Side-chain replacements in a minibinder against a Bacillaceae thioredoxin

The target was a thioredoxin from Bacillaceae, and the starting design was a 65-residue helical minibinder. All structures and binding effects described here are computed predictions, not measurements, and may be mistaken.

Target sequence: MSLNSWFDKGMTFGEYVDSMSVNKEQLQYIYNEVSIPEDTAQKLSSLKEKNWKVVALTADWCGDALLNVPVIQKMAEIANIDTRFLIRDENLELMDQYLTNGKSRSIPIFIFMDTEGKEVKVWGPRSEQVEGLVSEMKKDFPAKDDPNFQEKQTAVLKTIRETFVENKALWSSVIESVEQKFLS

Starting design: MDEILKELLKEYEKMKKKYPSFFKIYVKSGDLTREEAKEIFDDMMDNLNFEEEPFLSLLAKYLSQ

Predicted structure:
Amino acid sequence: MSLNSWFDKGMTFGEYVDSMSVNKEQLQYIYNEVSIPEDTAQKLSSLKEKNWKVVALTADWCGDALLNVPVIQKMAEIANIDTRFLIRDENLELMDQYLTNGKSRSIPIFIFMDTEGKEVKVWGPRSEQVEGLVSEMKKDFPAKDDPNFQEKQTAVLKTIRETFVENKALWSSVIESVEQKFLS
Amino acid sequence: MDEILKELLKEYEKMKKKYPSFFKIYVKSGDLTREEAKEIFDDMMDNLNFEEEPFLSLLAKYLSQ
């Protein structure tokens, strides 16, 4: 199946948001509150004439998708990049062509293409700054045999979610990472 | 032993209703195997699954035996 065919199969952003059963309000909050710096917006506007499209592999339960989908959607709108969203778990044929480190079905993954469906850029699942933060916070994950696993794991994940939603420096790191990908 | 597995399977049925496509990736026959449970646990941990159901803790307990 070509990338154009995968794109055509995907949901629009509105349809994806409507399909969400978890993290929906938080994703909408990030989308509404993220502001793209003017100098970045000017660089993104230079991409309008390219008529790029993007298909993203995602899922509503995924913490990285909560952060990255709304930020990148906002950037795509400025760049006149049409966006479509595929649920990872229903699209493994595509997912398994974009494994992280050749192993992991990590999401979100954004596959940018030209009008002919030729891949031009791939971004995901995290900016370098977000990767560093997550790695540090994962040190607080309990061992499987911890008698308080549920309480501890829930607390760590809640903290990560709150940080993704509240820490605007992380949003900026995503913007910078995506901008830099486009310039490479 | 059977008590942990029984409780895990009860929660598995609830989670399968919520996320049927997710579990189709791993579970071939409808009965959750230990190897499949390991793969599910690793996926949930790797992708920062924000679902706060008791399922993840039951997986951890089952796998720690």

In the starting model, the binder's third helix and the loop after it lay across the middle of the site. Binder N47 and N49 rested on the target's W61, while L48 and F50 reached a largely hydrophobic patch formed by the target's V134, L157, I160 and F164. On one side, the binder's second helix met the target's D89, E90 and L92. On the other, its fourth helix ran along the target's K144, F149 and Q150. Each variant was built on the best design so far, called the incumbent, and compared with it. Replacements always refer to binder residues.

1. The first variant combined S21->N, N47->L, F50->D and A60->V. S21 had hydrogen-bonded to the target's E90, and N47 to the backbone of target R105 and I107. F50 had lain against target G63, L157, I160 and R161, and A60 against K144 and F149. Predicted affinity fell steeply, and the binder could not be placed with confidence. Leucine cannot make asparagine's side-chain hydrogen bonds, and aspartate is costly to bury among hydrocarbons. Either might have contributed, but neither was tested separately.

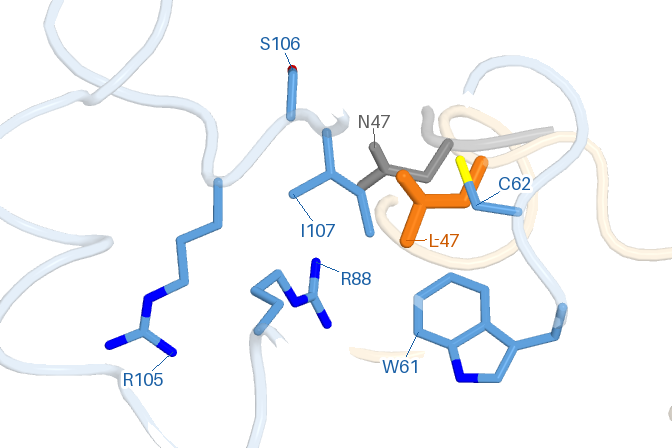
The N47->L replacement near target W61, R105 and I107, with the old side chain in gray, the new one in orange and target residues in blue. Only one of the repeated predictions is pictured each time, with dashes for its possible hydrogen bonds; the text goes by what most predictions agree on, which may be fewer bonds.

2. D46->F changed a residue that had only grazed the target's S104, R126 and K138. It was predicted to be deleterious. The phenylalanine settled against target S104 and S106, and its backbone hydrogen-bonded to R126. These contacts do not explain the decline, though a small acid may suit such polar, positively charged surroundings better than a ring.

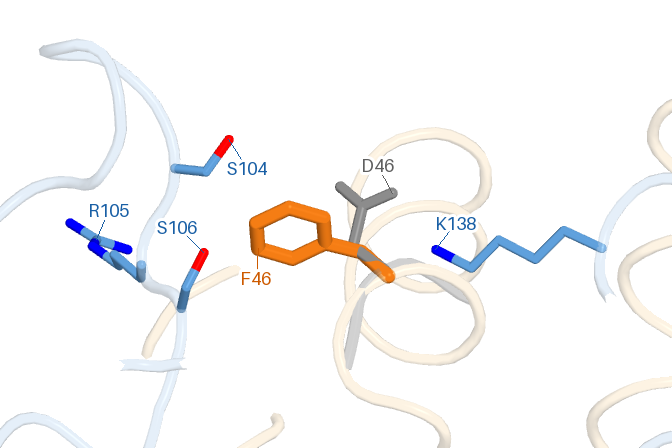
D46->F beside target S104, S106 and K138.

3. F41->I, F50->P, A60->K and S64->P came together. F41 and A60 had both contacted the target's K144 and F149, S64 had touched K144 and D145, and F50 had sat in the hydrophobic patch. The variant came out far behind in the prediction. I41 merely brushed target Q150, P50 kept only L157 and R161, and P64 had no lasting contact. K60 gained hydrogen bonds to the backbone of target D146 and P147, but these evidently did not compensate. Thinner coverage of the patch and a proline in the last helix were both plausible costs.

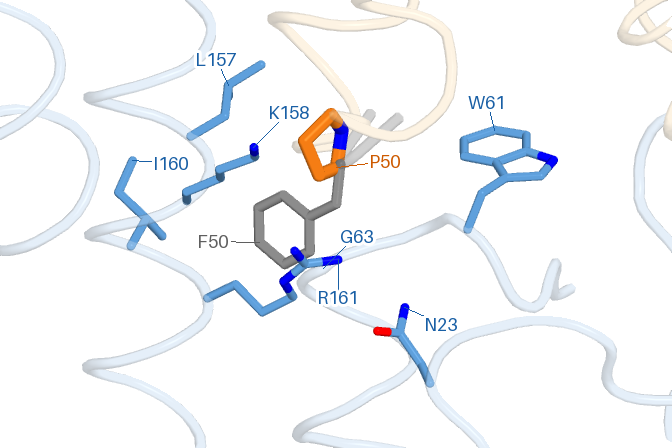
F50->P among target G63, L157, I160 and R161.

4. Next came I25->R, N47->M, L48->V and F50->Y. I25 had rested on the target's D89 and L92, and N47 had bonded to the backbone of R105 and I107. L48 had contacted target V134, I160 and F164, with F50 alongside on L157, I160 and R161. The set was predicted to be very harmful. R25 formed a salt bridge with target D89 but approached the like charges of R88 and R105. M47 stayed on target W61 without the hydrogen bonds, V48 fell short of F164, and Y50 retained only L157. The damage may have been spread over several positions.

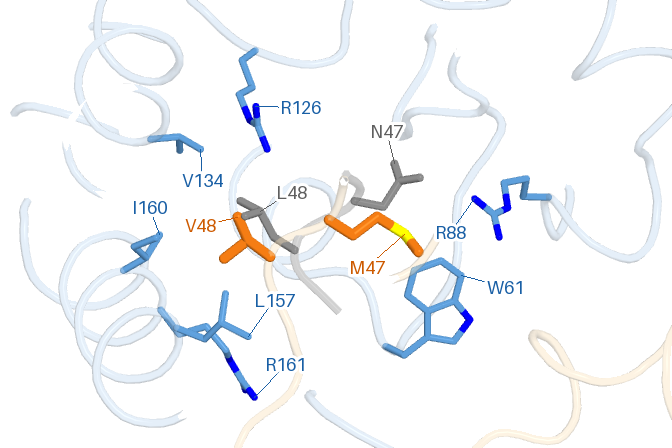
L48->V and N47->M, with target W61, V134, L157 and I160.

5. This variant carried S21->N, F41->D, D43->Q and L56->F. S21 had bonded to the target's E90, and D43 had formed a salt bridge with R88. F41 and L56 had both leaned on target F149. Predicted affinity dropped sharply, and no reliable binding arrangement emerged. Glutamine lacks the charge to pair with target R88, which offered one possible reason, but the effects could not be separated.

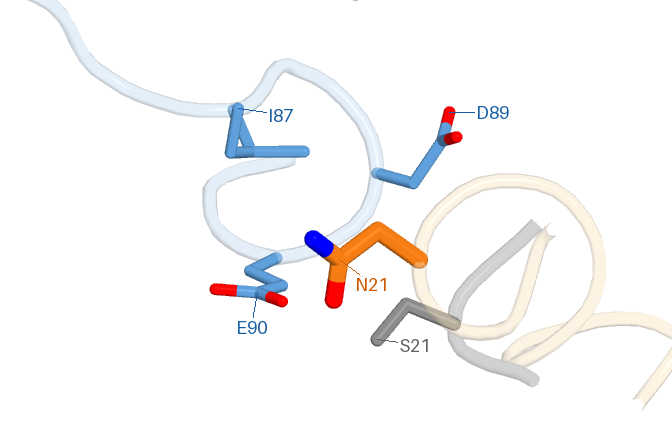
S21->N near target I87, D89 and E90, with the variant laid onto the earlier design's pose.

6. Y19->E, I25->V, F41->R and L56->R were tried as a group. Y19 had touched the target's W61, I25 its D89 and L92, F41 its K144 and F149, and L56 its F149 and Q153. The prediction put the variant far behind, again without a trustworthy pose. Three largely nonpolar side chains had become charged at once, which may have disturbed the interface or the binder's own fold.

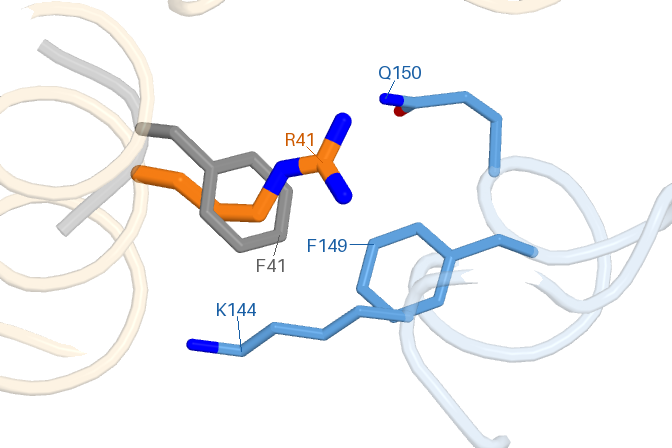
F41->R near target K144, F149 and Q150.

7. E53->P altered a residue early in the fourth helix that had made no consistent contact with the target. It was predicted to be beneficial, and the variant became the incumbent. The proline only skimmed target Q150, so direct contact hardly accounted for the gain. Proline often fits the first turn of a helix, and here it may have steadied the backbone following the central loop.

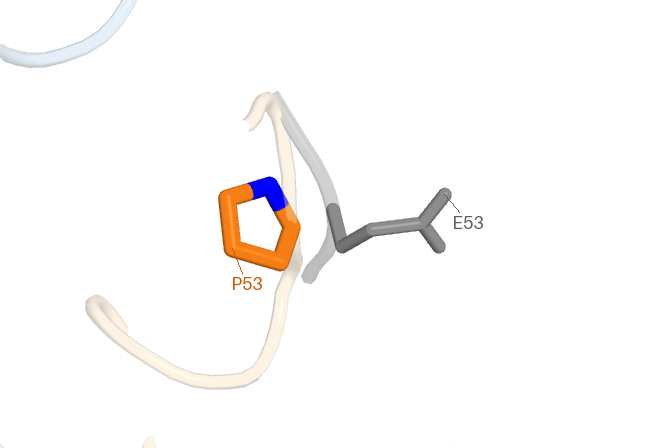
E53->P, with no target residue close enough to be drawn.

8. L48->A shortened the side chain that had reached the target's V134, I160 and F164, at a position whose backbone had hydrogen-bonded to G63. Predicted affinity fell. The alanine lost all of those contacts and only lightly touched target W61 and L157, while other binder contacts shifted. As a lone replacement, it suggested that leucine's bulk both filled the patch and held the loop in position.

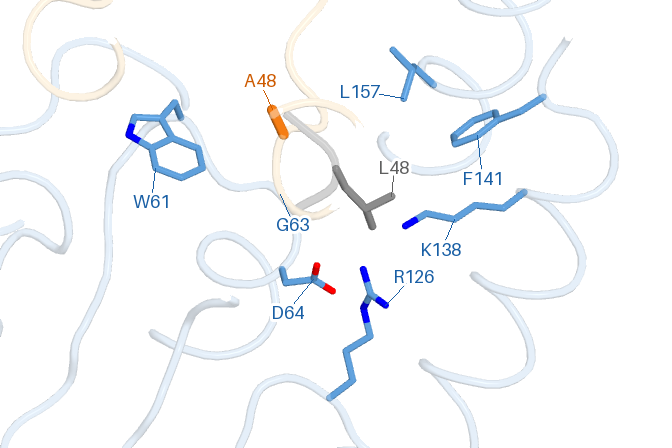
L48->A with target W61, G63, F141 and L157.

9. L5->E, S21->K, F22->Y and N49->F were introduced together. L5 had made no regular contact with the target. In the incumbent, S21 had rested on target D89, F22 on W61 and D89, and N49 on W61. The variant came out ahead in the prediction and took over as incumbent, with all four replacements carried forward alongside P53. K21 formed a salt bridge with target E90, Y22 and F49 kept their predecessors' partners, and E5 stayed off the interface. Binder E51 also gained a salt bridge with target R161. The charge pairs and a broader surface against the target's tryptophan could each have helped, but none was isolated.

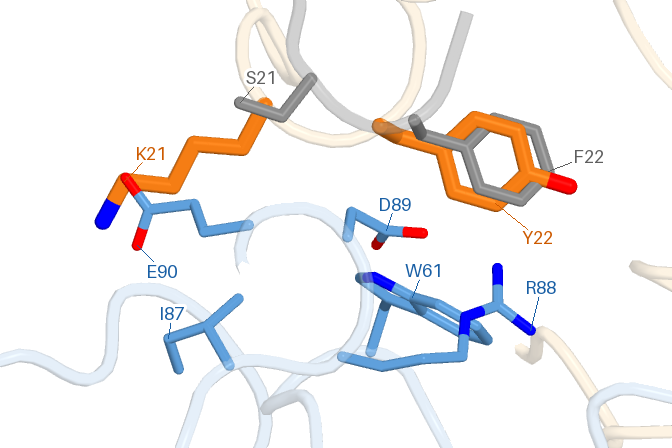
F22->Y and S21->K beside target W61, D89 and E90.

10. E51->I replaced the glutamate that had touched the target's V22 and paired with R161. The change was predicted to be neutral, and the incumbent stayed. The isoleucine found no stable partner on the target. The salt bridge therefore seemed dispensable, as ion pairs competing with water often are.

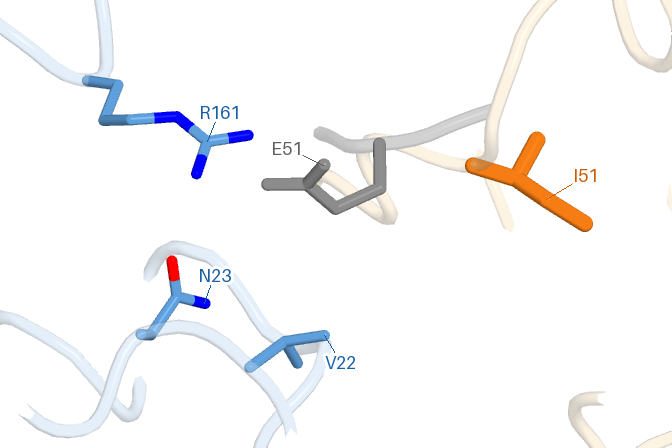
E51->I near target V22, N23 and R161.

11. Y22->V, K24->R, D43->T and S64->T made up this variant. Y22 had contacted the target's W61 and D89, D43 had paired with R88, and S64 had touched K144 and D145. K24 had no steady partner. Together they were predicted to be strongly deleterious. V22 kept only target W61, and T43 lay against W61 and R88 without a salt bridge, while positions 24 and 64 changed little. Binder N47 also lost its bond to the backbone of target R105. The likeliest costs lay around positions 22, 43 and 47.

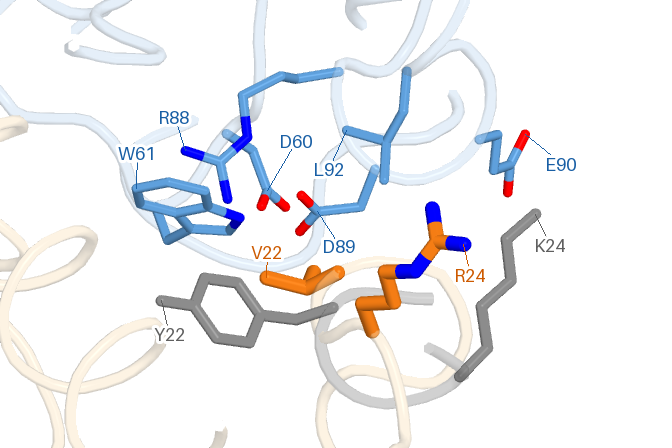
Y22->V and K24->R, with target W61, D89, E90 and L92.

12. The replacements here were F41->A, F49->N, S57->R and L63->F. F41 had lain on the target's K144 and F149, F49 on W61, S57 on Q150 and L63 on K144. There was a large fall in predicted affinity. A41 and F63 both lost steady contact with the target. N49 still touched target W61, and R57 added contact with F149 and a hydrogen bond to Q150. Losing two supports for target K144 may have mattered, as may the smaller side chain at 49.

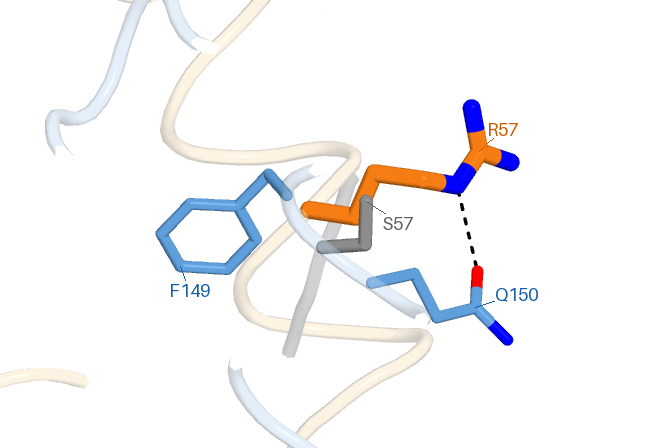
S57->R beside target F149 and Q150.

13. K21->R, D43->Y, P53->A and A60->N were combined. K21 and D43 had formed salt bridges with the target's E90 and R88, respectively. P53 had rested on target Q150 and T154, and A60 on K144 and F149. This variant finished well behind in the prediction. R21 preserved its charge pair, Y43 hydrogen-bonded to target R88 and D89, and N60 bonded to the backbone of K144. However, A53 made only glancing contact, binder N47 lost its bond to target R105, and binder L63 and S64 came off K144. The new hydrogen bonds apparently did not offset these losses, along with those of the proline and the acid at 43.

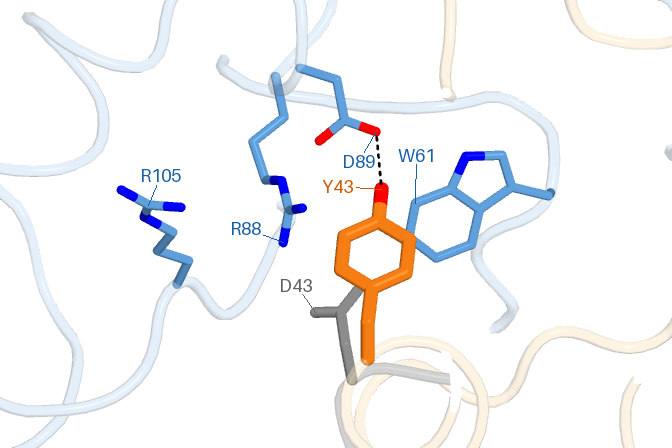
D43->Y among target W61, R88, D89 and R105.

14. Another variant joined K21->R with F41->R, F50->L and A60->S. K21 had paired with the target's E90, F41 and A60 had contacted K144 and F149, and F50 had covered G63, L157, I160 and R161. The combination was predicted to be harmless, though it did not displace the incumbent. R21 held the salt bridge, L50 kept target L157, I160 and R161, and S60 stayed on F149. R41 made no lasting contact. Leucine thus seemed an adequate hydrophobe at 50, and the ring at 41 did not appear essential, so F41->R alone was unlikely to explain variant 6.

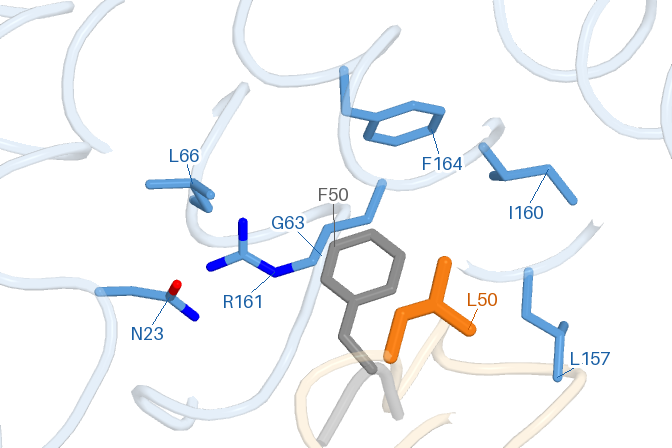
F50->L among target L157, I160, R161 and F164.

15. F41->Y added a hydroxyl to the ring that had lain against the target's K144 and F149. Predicted affinity was essentially unchanged, and the phenylalanine remained. The tyrosine only grazed target K144 and Q153, further evidence that close packing here contributed little.

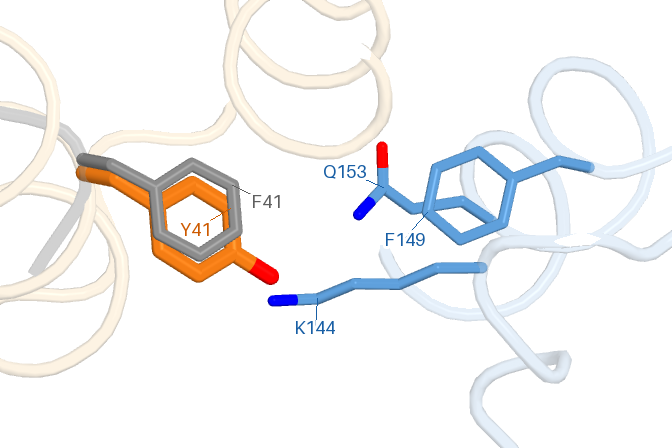
F41->Y near target K144, F149 and Q153.

16. L56->V trimmed a residue that had rested on the target's Q153. The variant came out level in the prediction and was not kept. The valine contacted target F149 instead, suggesting that either modest aliphatic side chain could serve.

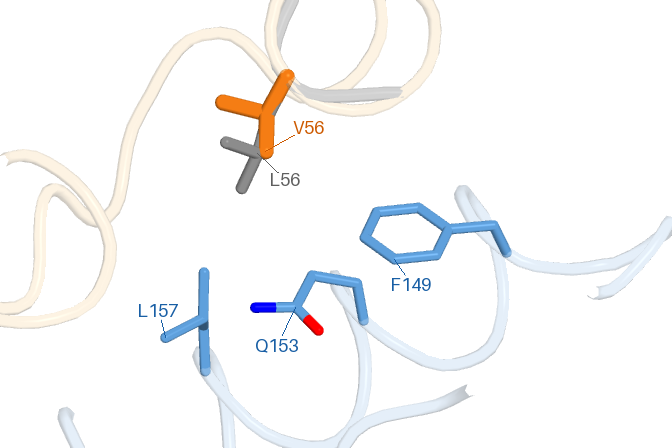
L56->V with target F149, Q153 and L157.

17. Y22->F removed the hydroxyl from a residue in contact with the target's W61 and D89. This was predicted to be neutral, and the incumbent stood. Phenylalanine kept both contacts, so the hydroxyl was probably not the source of the gain in variant 9.

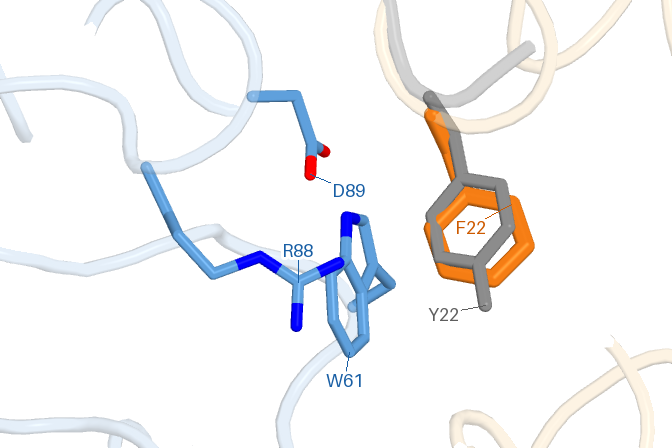
Y22->F beside target W61, R88 and D89.

The best design overall was variant 9, carrying L5->E, S21->K, F22->Y, N49->F and E53->P. It came out ahead of the starting design in the prediction, with a confidently modelled interface.

Final design: MDEIEKELLKEYEKMKKKYPKYFKIYVKSGDLTREEAKEIFDDMMDNLFFEEPPFLSLLAKYLSQ

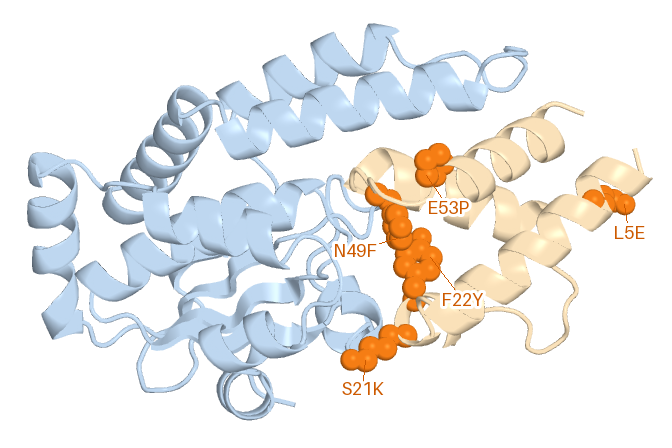
The final complex, with the target in pale blue, the binder in pale orange and the side chains that differ from the start as orange spheres.

For this target, the predictions favored a hydrophobic central loop with polar anchors beside it. Binder position 48 did best with leucine reaching the target's V134, I160 and F164, and position 50 accepted phenylalanine or leucine against L157 and I160. The best design surrounded target W61 with binder rings at 19, 22 and 49. It also kept binder N47 bonded to the target's backbone, D43 paired with target R88, and a positive side chain at 21 facing target E90. Evidence for these came mostly from grouped replacements, whereas proline at 53 was predicted to help by itself.

The predictions argued most directly against shrinking binder L48 to alanine or putting phenylalanine at 46. More tentatively, they disfavored losing the asparagine at 47 or the acid at 43, placing aspartate, proline or tyrosine at 50, and going larger than serine at 60. Binder positions 41, 51 and 56 each tolerated some change without a predicted gain.